User: What is the target?

Model: It is a bacterial plasmid pRiA4b Orf3-like domain-containing protein, possibly just one domain of it. The binder is a nanobody.

User: Here are the sequences, each numbered sequentially rather than by an antibody scheme.

Target: MKNQIFKFRVSIDKRIYRVLEVKGGMSLYKFAETITKAYDFYFDHCFGFFNVTQGNIFDSEEVYELFTDLEDCESTPGAKGVKKEYVSAVFHPGKKMTFYFDYGDDWHFLTECLEVNEPNSQKKYPQVVEAKGKIEQYPIYDDEDEEDFDDDAFEEAINQR

Starting nanobody: QVQLVESGGGLVQAGGSLRLSCAASGFTLSPAFTWWYRQAPGKEREWVAAILLGGGSTWYADSVKGRFTISRDNAKNTVYLQMNSLKPEDTAVYYCNVIELRGRLEAKSYWGQGTQVTVSA

Backbone model:
């Protein structure tokens, strides 16, 4: 399984997604980095994979999170790390998990394993095989809507949503 | 420099209530999240409740669901654990742990020294 190719759809919604092909031996840590690169995000925040995909992901009983791999850091009870867990050990066709990235901005990516195939010697892995939609990790805001609005208060209001 | 101070423990009869506080100094709780743990004599430390920054999501161990409520007051840099309908089995030292999110794939946990809760029959 580690040498096989796992195909994923990784989506924010129906209109914004990436289709990825990765080796089964890829760690969840490298998989997280691969997902962020496919979206042109910096890989700059803590993250986890959570089995709940509808509703509150923190009700999950199957959790893989970076905190478990950090020195001097507690993690969600029962969570496994991401540096020593592999894609092939966690995913199979039809399995979905939430990739949760950035505990401040709350990015949720539905991560669905579509199929497992033999490697193609003409391809390099990992790769993005389809990309739909564009979204920015750090958008530039225009202040026209809120006259005399405090920018610090605006950022606070966004975080409270 | 960084400190977490638990308070609010004490002796209470079964059925009673206590409110624990975990006050942070030397860093802000934003962004961070807080776990409450407890450890009874001769037992392993167990997780009790958690609250996440941002979304306000909360979590409870099955043994305390419906009886305990975790909350926060960002203005006071403090997290609370409201404990109702206390049972002798809830007797333990209660610890808070705070995870400070440092960005760049970094985080660090901080522990308080604990506060004793004793529930008499």
């Amino acid at each position: 399984m580690k040498n096989q190719i796992f195909k994923f759809r990784v989506s924010i919604d129906k209109r914004i997604y990436r289709v990825l092909e990765v080796k089964g031996g890829m760690s969840l840590y490298k998989f997280a980095e691969t997902i962020t690169k496919a979206y042109d995000f910096y890989f700059d925040h803590c993250f986890g994979f959570f089995n709940v995909t509808q509703g509150n992901i923190f009700d999950s009983e199957e959790v893989y999170e970076l905190f478990t791999d950090l020195e001097d850091c507690e993690s969600t009870p029962g969570a496994k790390g991401v540096k020593k867990e592999y894609v092939s050990a966690v995913f199979h066709p039809g399995k979905k998990m939430t990739f949760y990235f950035d505990y401040g901005d709350d990015w949720h990516f539905l991560t669905e394993c579509l199929e497992v195939n033999e490697p193609n010697s003409q391809k390099k892995y990992p790769q993005v095989v389809e990309a739909k939609g564009k979204i920015e990790q750090y958008p530039i805001y225009d202040d026209e809507d809120e006259e005399d609005f405090d920018d610090d208060a605006f950022e606070e209001a966004i975080n409270q949503r | 420099q960084v400190q977490l101070v638990e308070s609010g423990g004490g002796l209470v009869q079964a059925g009673g209530s206590l409110r624990l506080s975990c006050a942070a100094s030397g860093f802000t709780l934003s962004p961070a999240f807080t776990w409450w743990y407890r450890q009874a004599p001769g037992k392993e430390r167990e997780w009790v409740a958690a609250i996440l920054l941002g979304g306000g999501s909360t979590w409870y161990a099955d043994s305390v669901k419906g009886r305990f409520t975790i909350s926060r007051d960002n203005a006071k840099n403090t997290v609370y654990l409201q404990m109702n309908s206390l049972k002798p089995e809830d007797t333990a030292v209660y610890y808070c742990n705070v995870i400070e999110l440092r960005g760049r794939l970094e985080a660090k946990s901080y522990w308080g020294q604990g506060t004793q809760v004793t529930v008499s029959a």

Where does it sit?

Model: The site is largely loops, with exposed aromatic residues. In the binder's CDR3, Leu105 nestles against target Phe43, His45, Phe47 and Leu66, while Ile99 and Ala107 meet target Phe67, and Ser109 follows target Asp72 to Glu74. Binder Phe33 and Trp59 touch target Tyr103 and Phe58, respectively. All structures and effects on binding here are predictions from evaluating modelled interfaces, not measurements.

User: The first trial changes the binder's asparagine 97 to threonine and leucine 105 to tryptophan. What happens?

Model: It ranks lower. Position 97 loses a faint contact with target Glu74. Trp105 keeps target Phe43 and reaches Tyr29, but leaves His45, Phe47 and Leu66. The pose shifts, suggesting the indole is too large for leucine's niche.

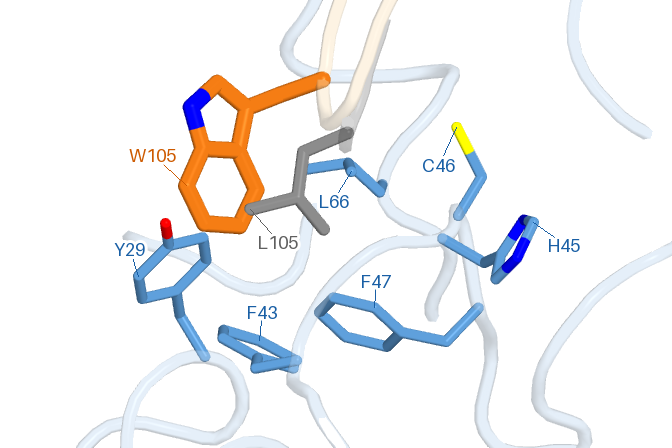
Leucine 105 to tryptophan near target Tyr29, Phe43 and Phe47, with the old side chain gray, the new orange and target residues blue. Here and below, any dashes link polar atoms that lie close in one sampled model; the discussion ignores those that don't recur across predictions.

User: What about leucine 105 to tyrosine with glutamate 106 to glycine?

Model: The pair is predicted to be very harmful, and no reliable pose emerges. Tyrosine may crowd leucine's niche, while glycine, replacing a residue that only grazes target Cys46 and Leu70, may loosen CDR3.

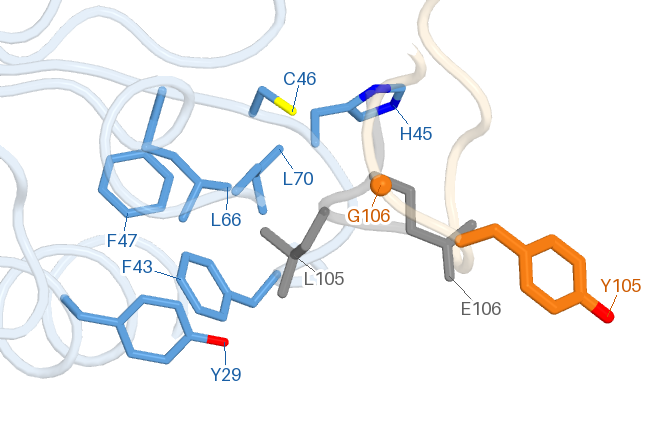
Leucine 105 to tyrosine and glutamate 106 to glycine, overlaid on the earlier pose near target Phe43, Cys46 and Leu70.

User: And glutamate 106 to phenylalanine with serine 109 to valine?

Model: This underperforms badly in silico, leaving the placement uncertain. In the current lead, Ser109 hydrogen-bonds to the backbone of target Asp72 and Glu74 and rests against Cys73. Branched, nonpolar valine may fit poorly there, though Phe106 could also contribute.

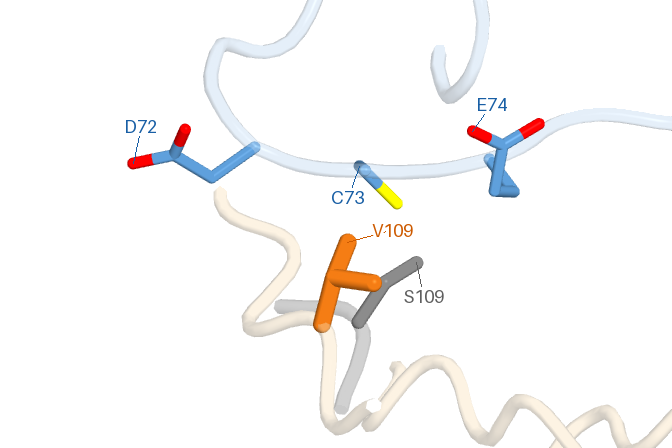
Serine 109 to valine, overlaid on the earlier pose beside target Asp72, Cys73 and Glu74.

User: How do tryptophan 35 to aspartate and serine 57 to leucine fare?

Model: Expect a much weaker binder, with no dependable pose. Trp35 only brushes target Thr76 and Ser57 has no persistent contact, so the contacts don't explain it. Trp35 may help support the nanobody's own loops.

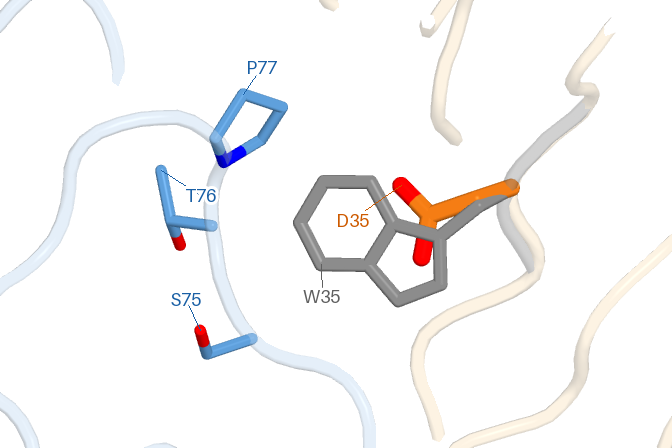
Tryptophan 35 to aspartate, overlaid on the earlier pose near target Ser75, Thr76 and Pro77.

User: Next is tryptophan 59 to glutamate with serine 109 to tyrosine.

Model: It ranks far lower and finds no convincing pose. Glutamate removes the ring that lies against target Phe58, and tyrosine adds bulk where serine hugs the target backbone. Either could be responsible.

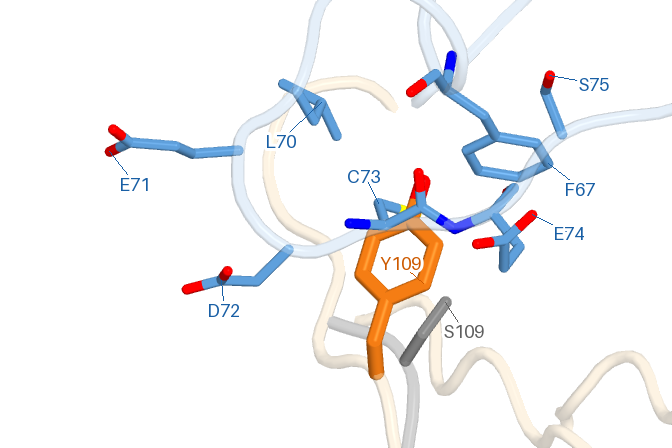
Serine 109 to tyrosine, overlaid on the earlier pose along target Leu70 to Ser75.

User: What about phenylalanine 33 to tryptophan with glutamate 106 to proline?

Model: These are predicted to be strongly deleterious, with the complex left unresolved. The larger ring could disturb Phe33's contact with target Tyr103, or proline could distort CDR3 right beside Leu105.

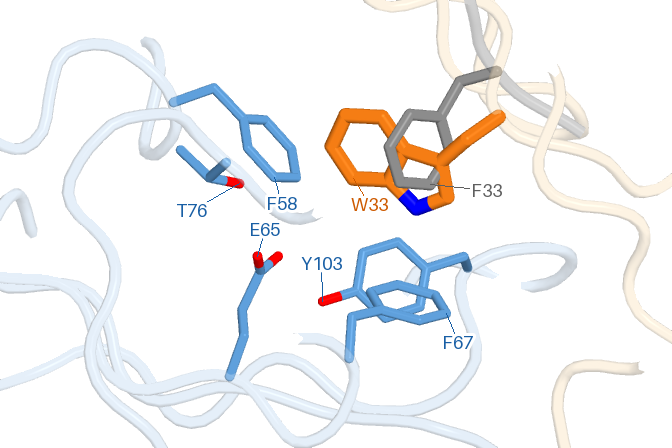
Phenylalanine 33 to tryptophan, with target Phe58, Phe67 and Tyr103.

User: And proline 31 to tyrosine with leucine 101 to phenylalanine?

Model: This outperforms in silico and becomes the current lead. Leu101 only skims target Tyr103, whereas Phe101 lies against Cys46, Phe67 and Tyr103, plausibly filling out an aromatic cluster. In CDR2, Thr58 gains a backbone hydrogen bond to target Asn56, and Trp59 bonds to target Phe58's backbone and Asp59. Neither residue at binder position 31 makes lasting contact, though an indirect effect remains possible.

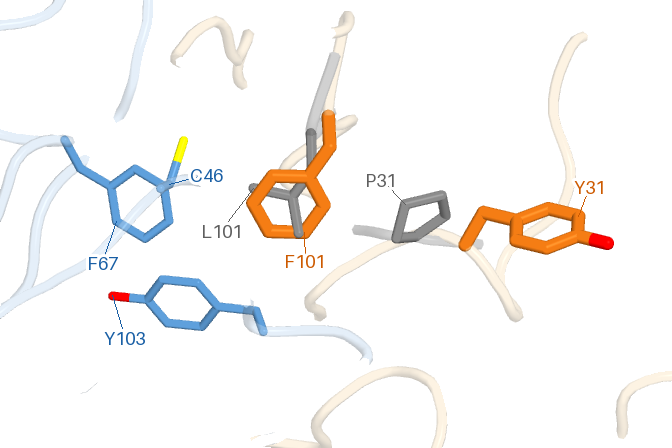
Leucine 101 to phenylalanine and proline 31 to tyrosine, with target Cys46, Phe67 and Tyr103.

User: From there, what do phenylalanine 33 to arginine and threonine 58 to glutamine do?

Model: Together they are predicted to be harmful. Phe33 now sits among target Phe58, Phe67 and Tyr103, but Arg33 here only grazes Glu65 and Phe67. Binder position 58 loses its bond to target Asn56, Trp59 loses its hydrogen bonds, and Trp47 leaves target Pro77. Packing seems to be surrendered with little in return.

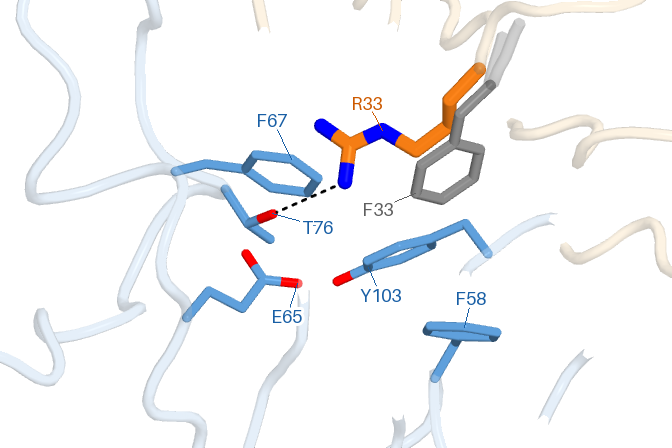
Phenylalanine 33 to arginine, with target Phe58, Glu65, Phe67 and Tyr103.

User: How about asparagine 97 to arginine with serine 109 to lysine?

Model: The variant is expected to bind much more weakly, and its pose is unreliable. Both original residues touch target Glu74. Positive charge might seem suitable, but these long side chains may lack room.

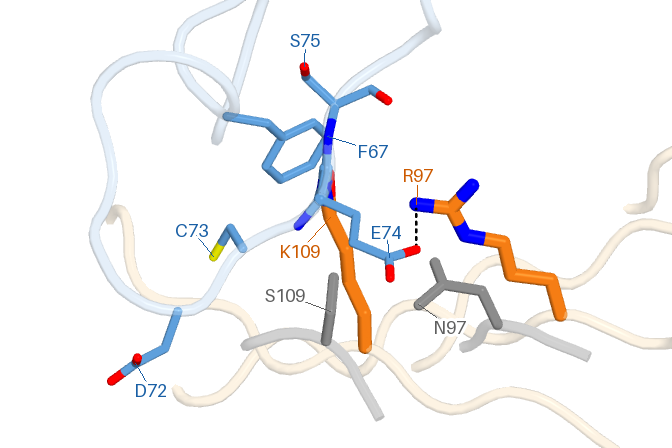
Serine 109 to lysine and asparagine 97 to arginine, near target Asp72, Cys73 and Glu74.

User: Now glycine 55 to alanine, leucine 105 to valine and serine 109 to asparagine.

Model: That trial ranks far lower, without a trustworthy pose. Gly55 hardly meets target Asp106. Valine may be too short to span target Phe43, Phe47 and Leu66, and asparagine too large for serine's spot, but the effects can't be separated.

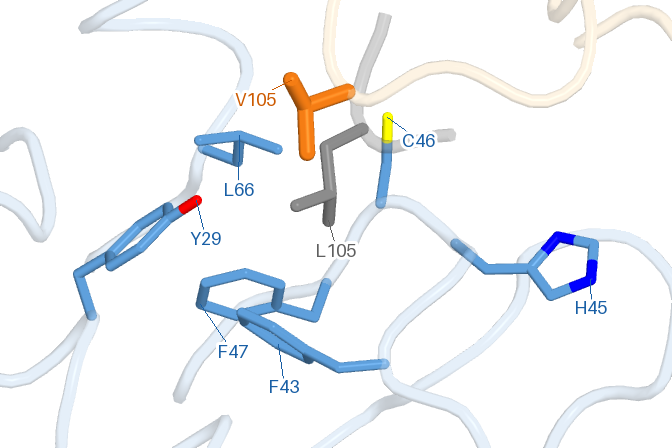
Leucine 105 to valine, overlaid on the earlier pose near target Phe43, Phe47 and Leu66.

User: What about serine 57 to isoleucine with leucine 105 to phenylalanine?

Model: It underperforms in silico. Ile57 presses against target Asp106, which serine only brushes, putting a greasy group beside a charge. Phe105 retains target Phe43 but loses Phe47 and Leu66, so that niche appears to need leucine's shape as well as its hydrophobicity.

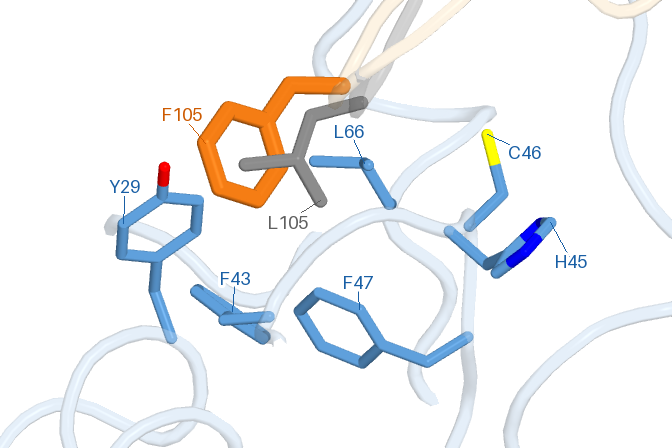
Leucine 105 to phenylalanine, with target Phe43, Phe47 and Leu66.

User: And glycine 55 to arginine with isoleucine 99 to valine?

Model: The prediction is a weaker binder. Arg55 gains a hydrogen bond to target Asp105's backbone, but the shorter Val99 keeps only target Phe67 and loses Cys73. Binder Leu52 trades target Phe58 for Asp106, Phe33 leaves target Phe67, and Thr58's bond disappears. The losses apparently outweigh the gains.

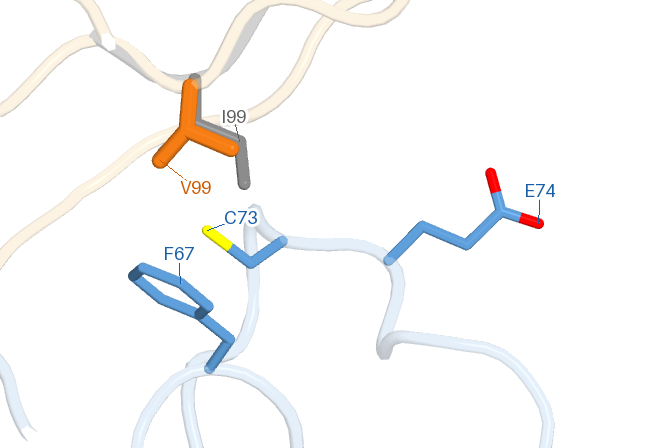
Isoleucine 99 to valine, with target Phe67, Cys73 and Glu74.

User: Next come tryptophan 59 to phenylalanine and alanine 107 to leucine.

Model: They are predicted to be highly deleterious, and no clear pose forms. Phenylalanine lacks the indole NH available to Trp59 for hydrogen bonding near target Phe58 and Asp59. Leucine may also overfill the space where Ala107 meets target Phe67.

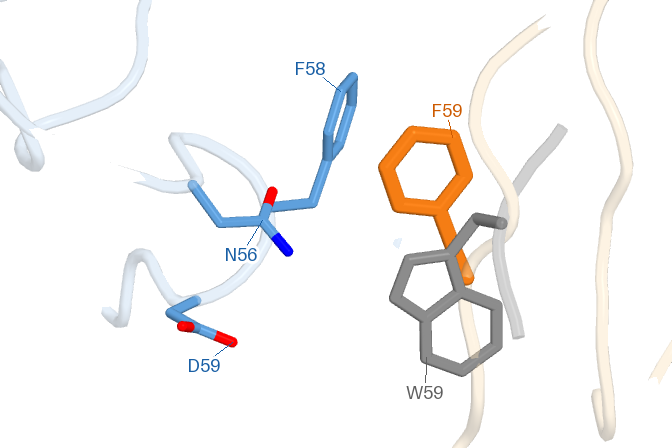
Tryptophan 59 to phenylalanine, with target Asn56, Phe58 and Asp59.

User: What of leucine 53 to lysine with isoleucine 99 to tryptophan?

Model: This ranks much lower. Lys53 keeps target Gly104 but loses Tyr103. Trp99 still touches target Phe67, yet swaps Cys73 for Glu74 and Ser75, while binder Asn97 loses Glu74. The big ring may be pushing its neighbors aside.

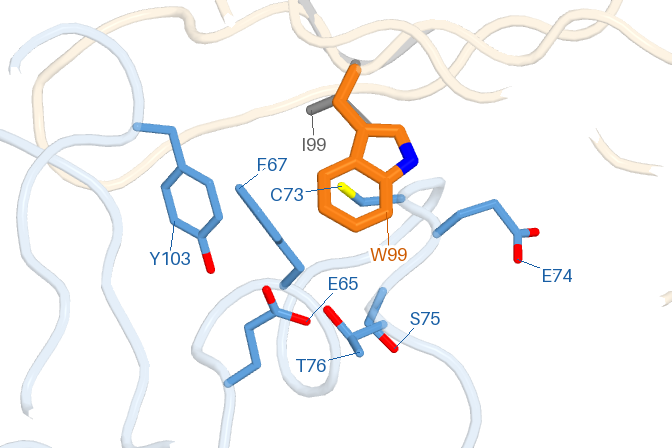
Isoleucine 99 to tryptophan, with target Phe67, Cys73, Glu74 and Ser75.

User: How about phenylalanine 33 to arginine, glycine 55 to asparagine and isoleucine 99 to leucine?

Model: The combination is predicted to be beneficial and becomes the current lead. This time Arg33 forms a salt bridge with target Glu65, hydrogen-bonds to Thr76 and Glu74's backbone, and keeps phenylalanine's contact with Phe67. Asn55 bonds to target Asp106, and Leu99 retains target Phe67 and Cys73. Binder Tyr37 gains a bond to target Glu74, though Trp59's hydrogen bonds go. Arginine's value evidently depends on context, perhaps on leucine's different branching making room for it.

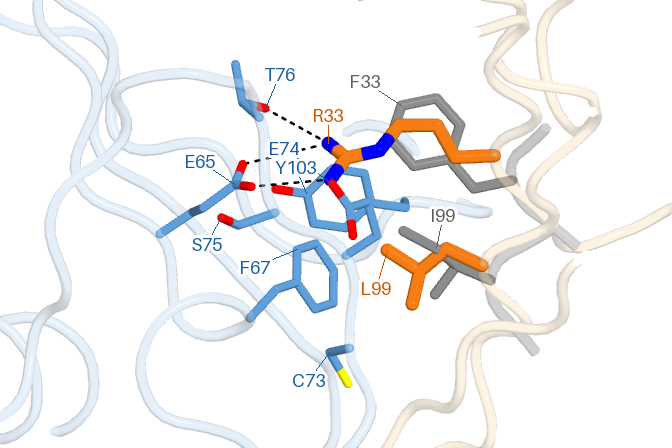
Phenylalanine 33 to arginine and isoleucine 99 to leucine, with target Glu65, Phe67, Cys73, Glu74 and Thr76.

User: Then asparagine 55 to serine, with leucine 99 back to isoleucine?

Model: It underperforms sharply in silico. The shorter Ser55 loses the hydrogen bond to target Asp106. Ile99 touches the same target residues as leucine, so any cost there is hidden from the contacts. Both variants pairing Arg33 with Ile99 rank lower, but neither isolates that pairing.

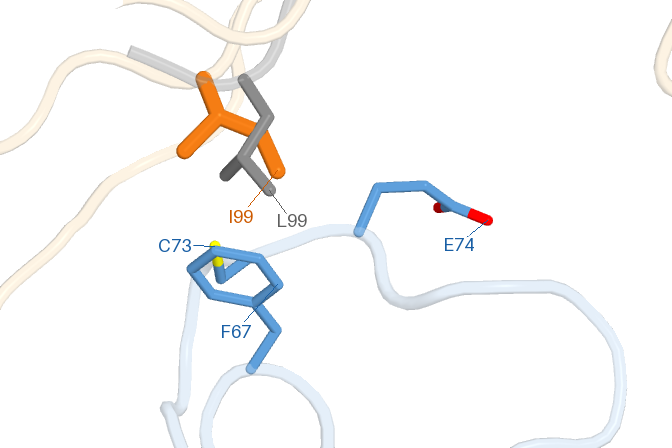
Leucine 99 to isoleucine, with target Phe67, Cys73 and Glu74.

User: And leucine 52 to asparagine, leucine 99 to phenylalanine and phenylalanine 101 to tyrosine?

Model: A far weaker binder is expected, with no credible pose. All three original residues contact the target's aromatic patch of Phe58, Phe67 and Tyr103. Added polarity at 52 and 101, or bulk at 99, could disrupt it.

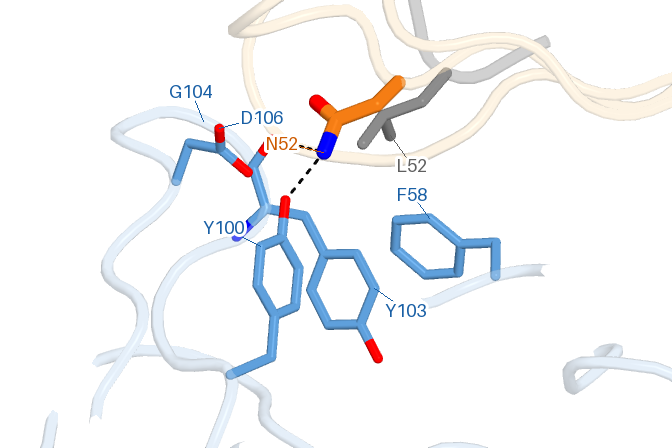
Leucine 52 to asparagine, with target Phe58, Tyr100 and Tyr103.

User: What about glycine 54 to serine with threonine 58 to glutamine?

Model: This is predicted to be helpful and becomes the current lead. Ser54 hydrogen-bonds to target Tyr103's backbone, where glycine has no steady contact. Gln58 keeps the backbone bond to target Asn56 here, unlike in its earlier trial. Serine's new bond is the likelier source of the gain, though it isn't tested alone.

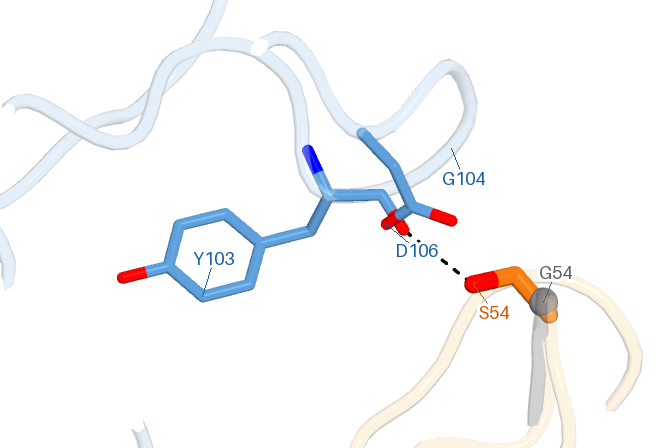
Glycine 54 to serine, with target Tyr103, Gly104 and Asp106.

User: Which design is best overall?

Model: That last one, which ranks far above the start and has a confidently predicted interface. It carries forward Tyr31, Arg33, Ser54, Asn55, Gln58, Leu99 and Phe101.

Final sequence: QVQLVESGGGLVQAGGSLRLSCAASGFTLSYARTWWYRQAPGKEREWVAAILLSNGSQWYADSVKGRFTISRDNAKNTVYLQMNSLKPEDTAVYYCNVLEFRGRLEAKSYWGQGTQVTVSA

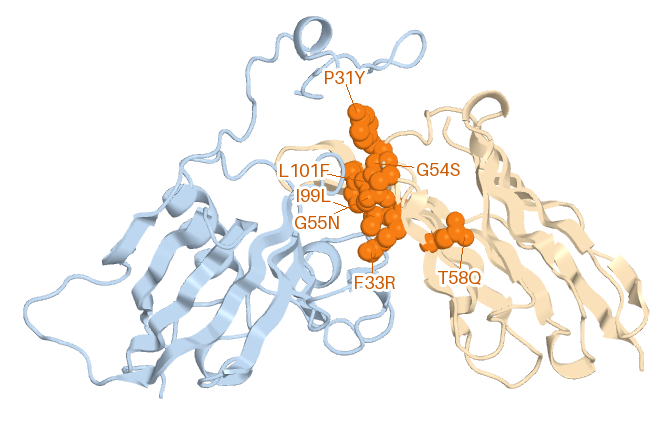
The final complex, with the target pale blue, the binder pale orange and side chains that differ from the start as orange spheres.

User: So what does this target want from a binder?

Model: The predictions favor well-fitted hydrophobic side chains at the center. That means binder Leu105 against target Phe43, His45, Phe47 and Leu66, with Leu99, Phe101 and Ala107 around target Phe67, and Leu52 and Trp59 on target Phe58.

Around these, they favor polar groups that reach specific partners. Binder Arg33 pairs with target Glu65 when its surroundings allow, Asn55 with target Asp106, and Ser54 with target Tyr103's backbone. Small Ser109 lies along target Asp72 to Glu74, while binder Lys108 and Arg45 form salt bridges with those two acidic residues, respectively.

They disfavor aromatics or valine at binder position 105, large rings or valine at 99, anything bulkier than serine at 109, and replacing Trp59. Since every trial combines edits, these patterns are inferences, best supported at 105 and 109, where several different replacements all accompany a lower rank.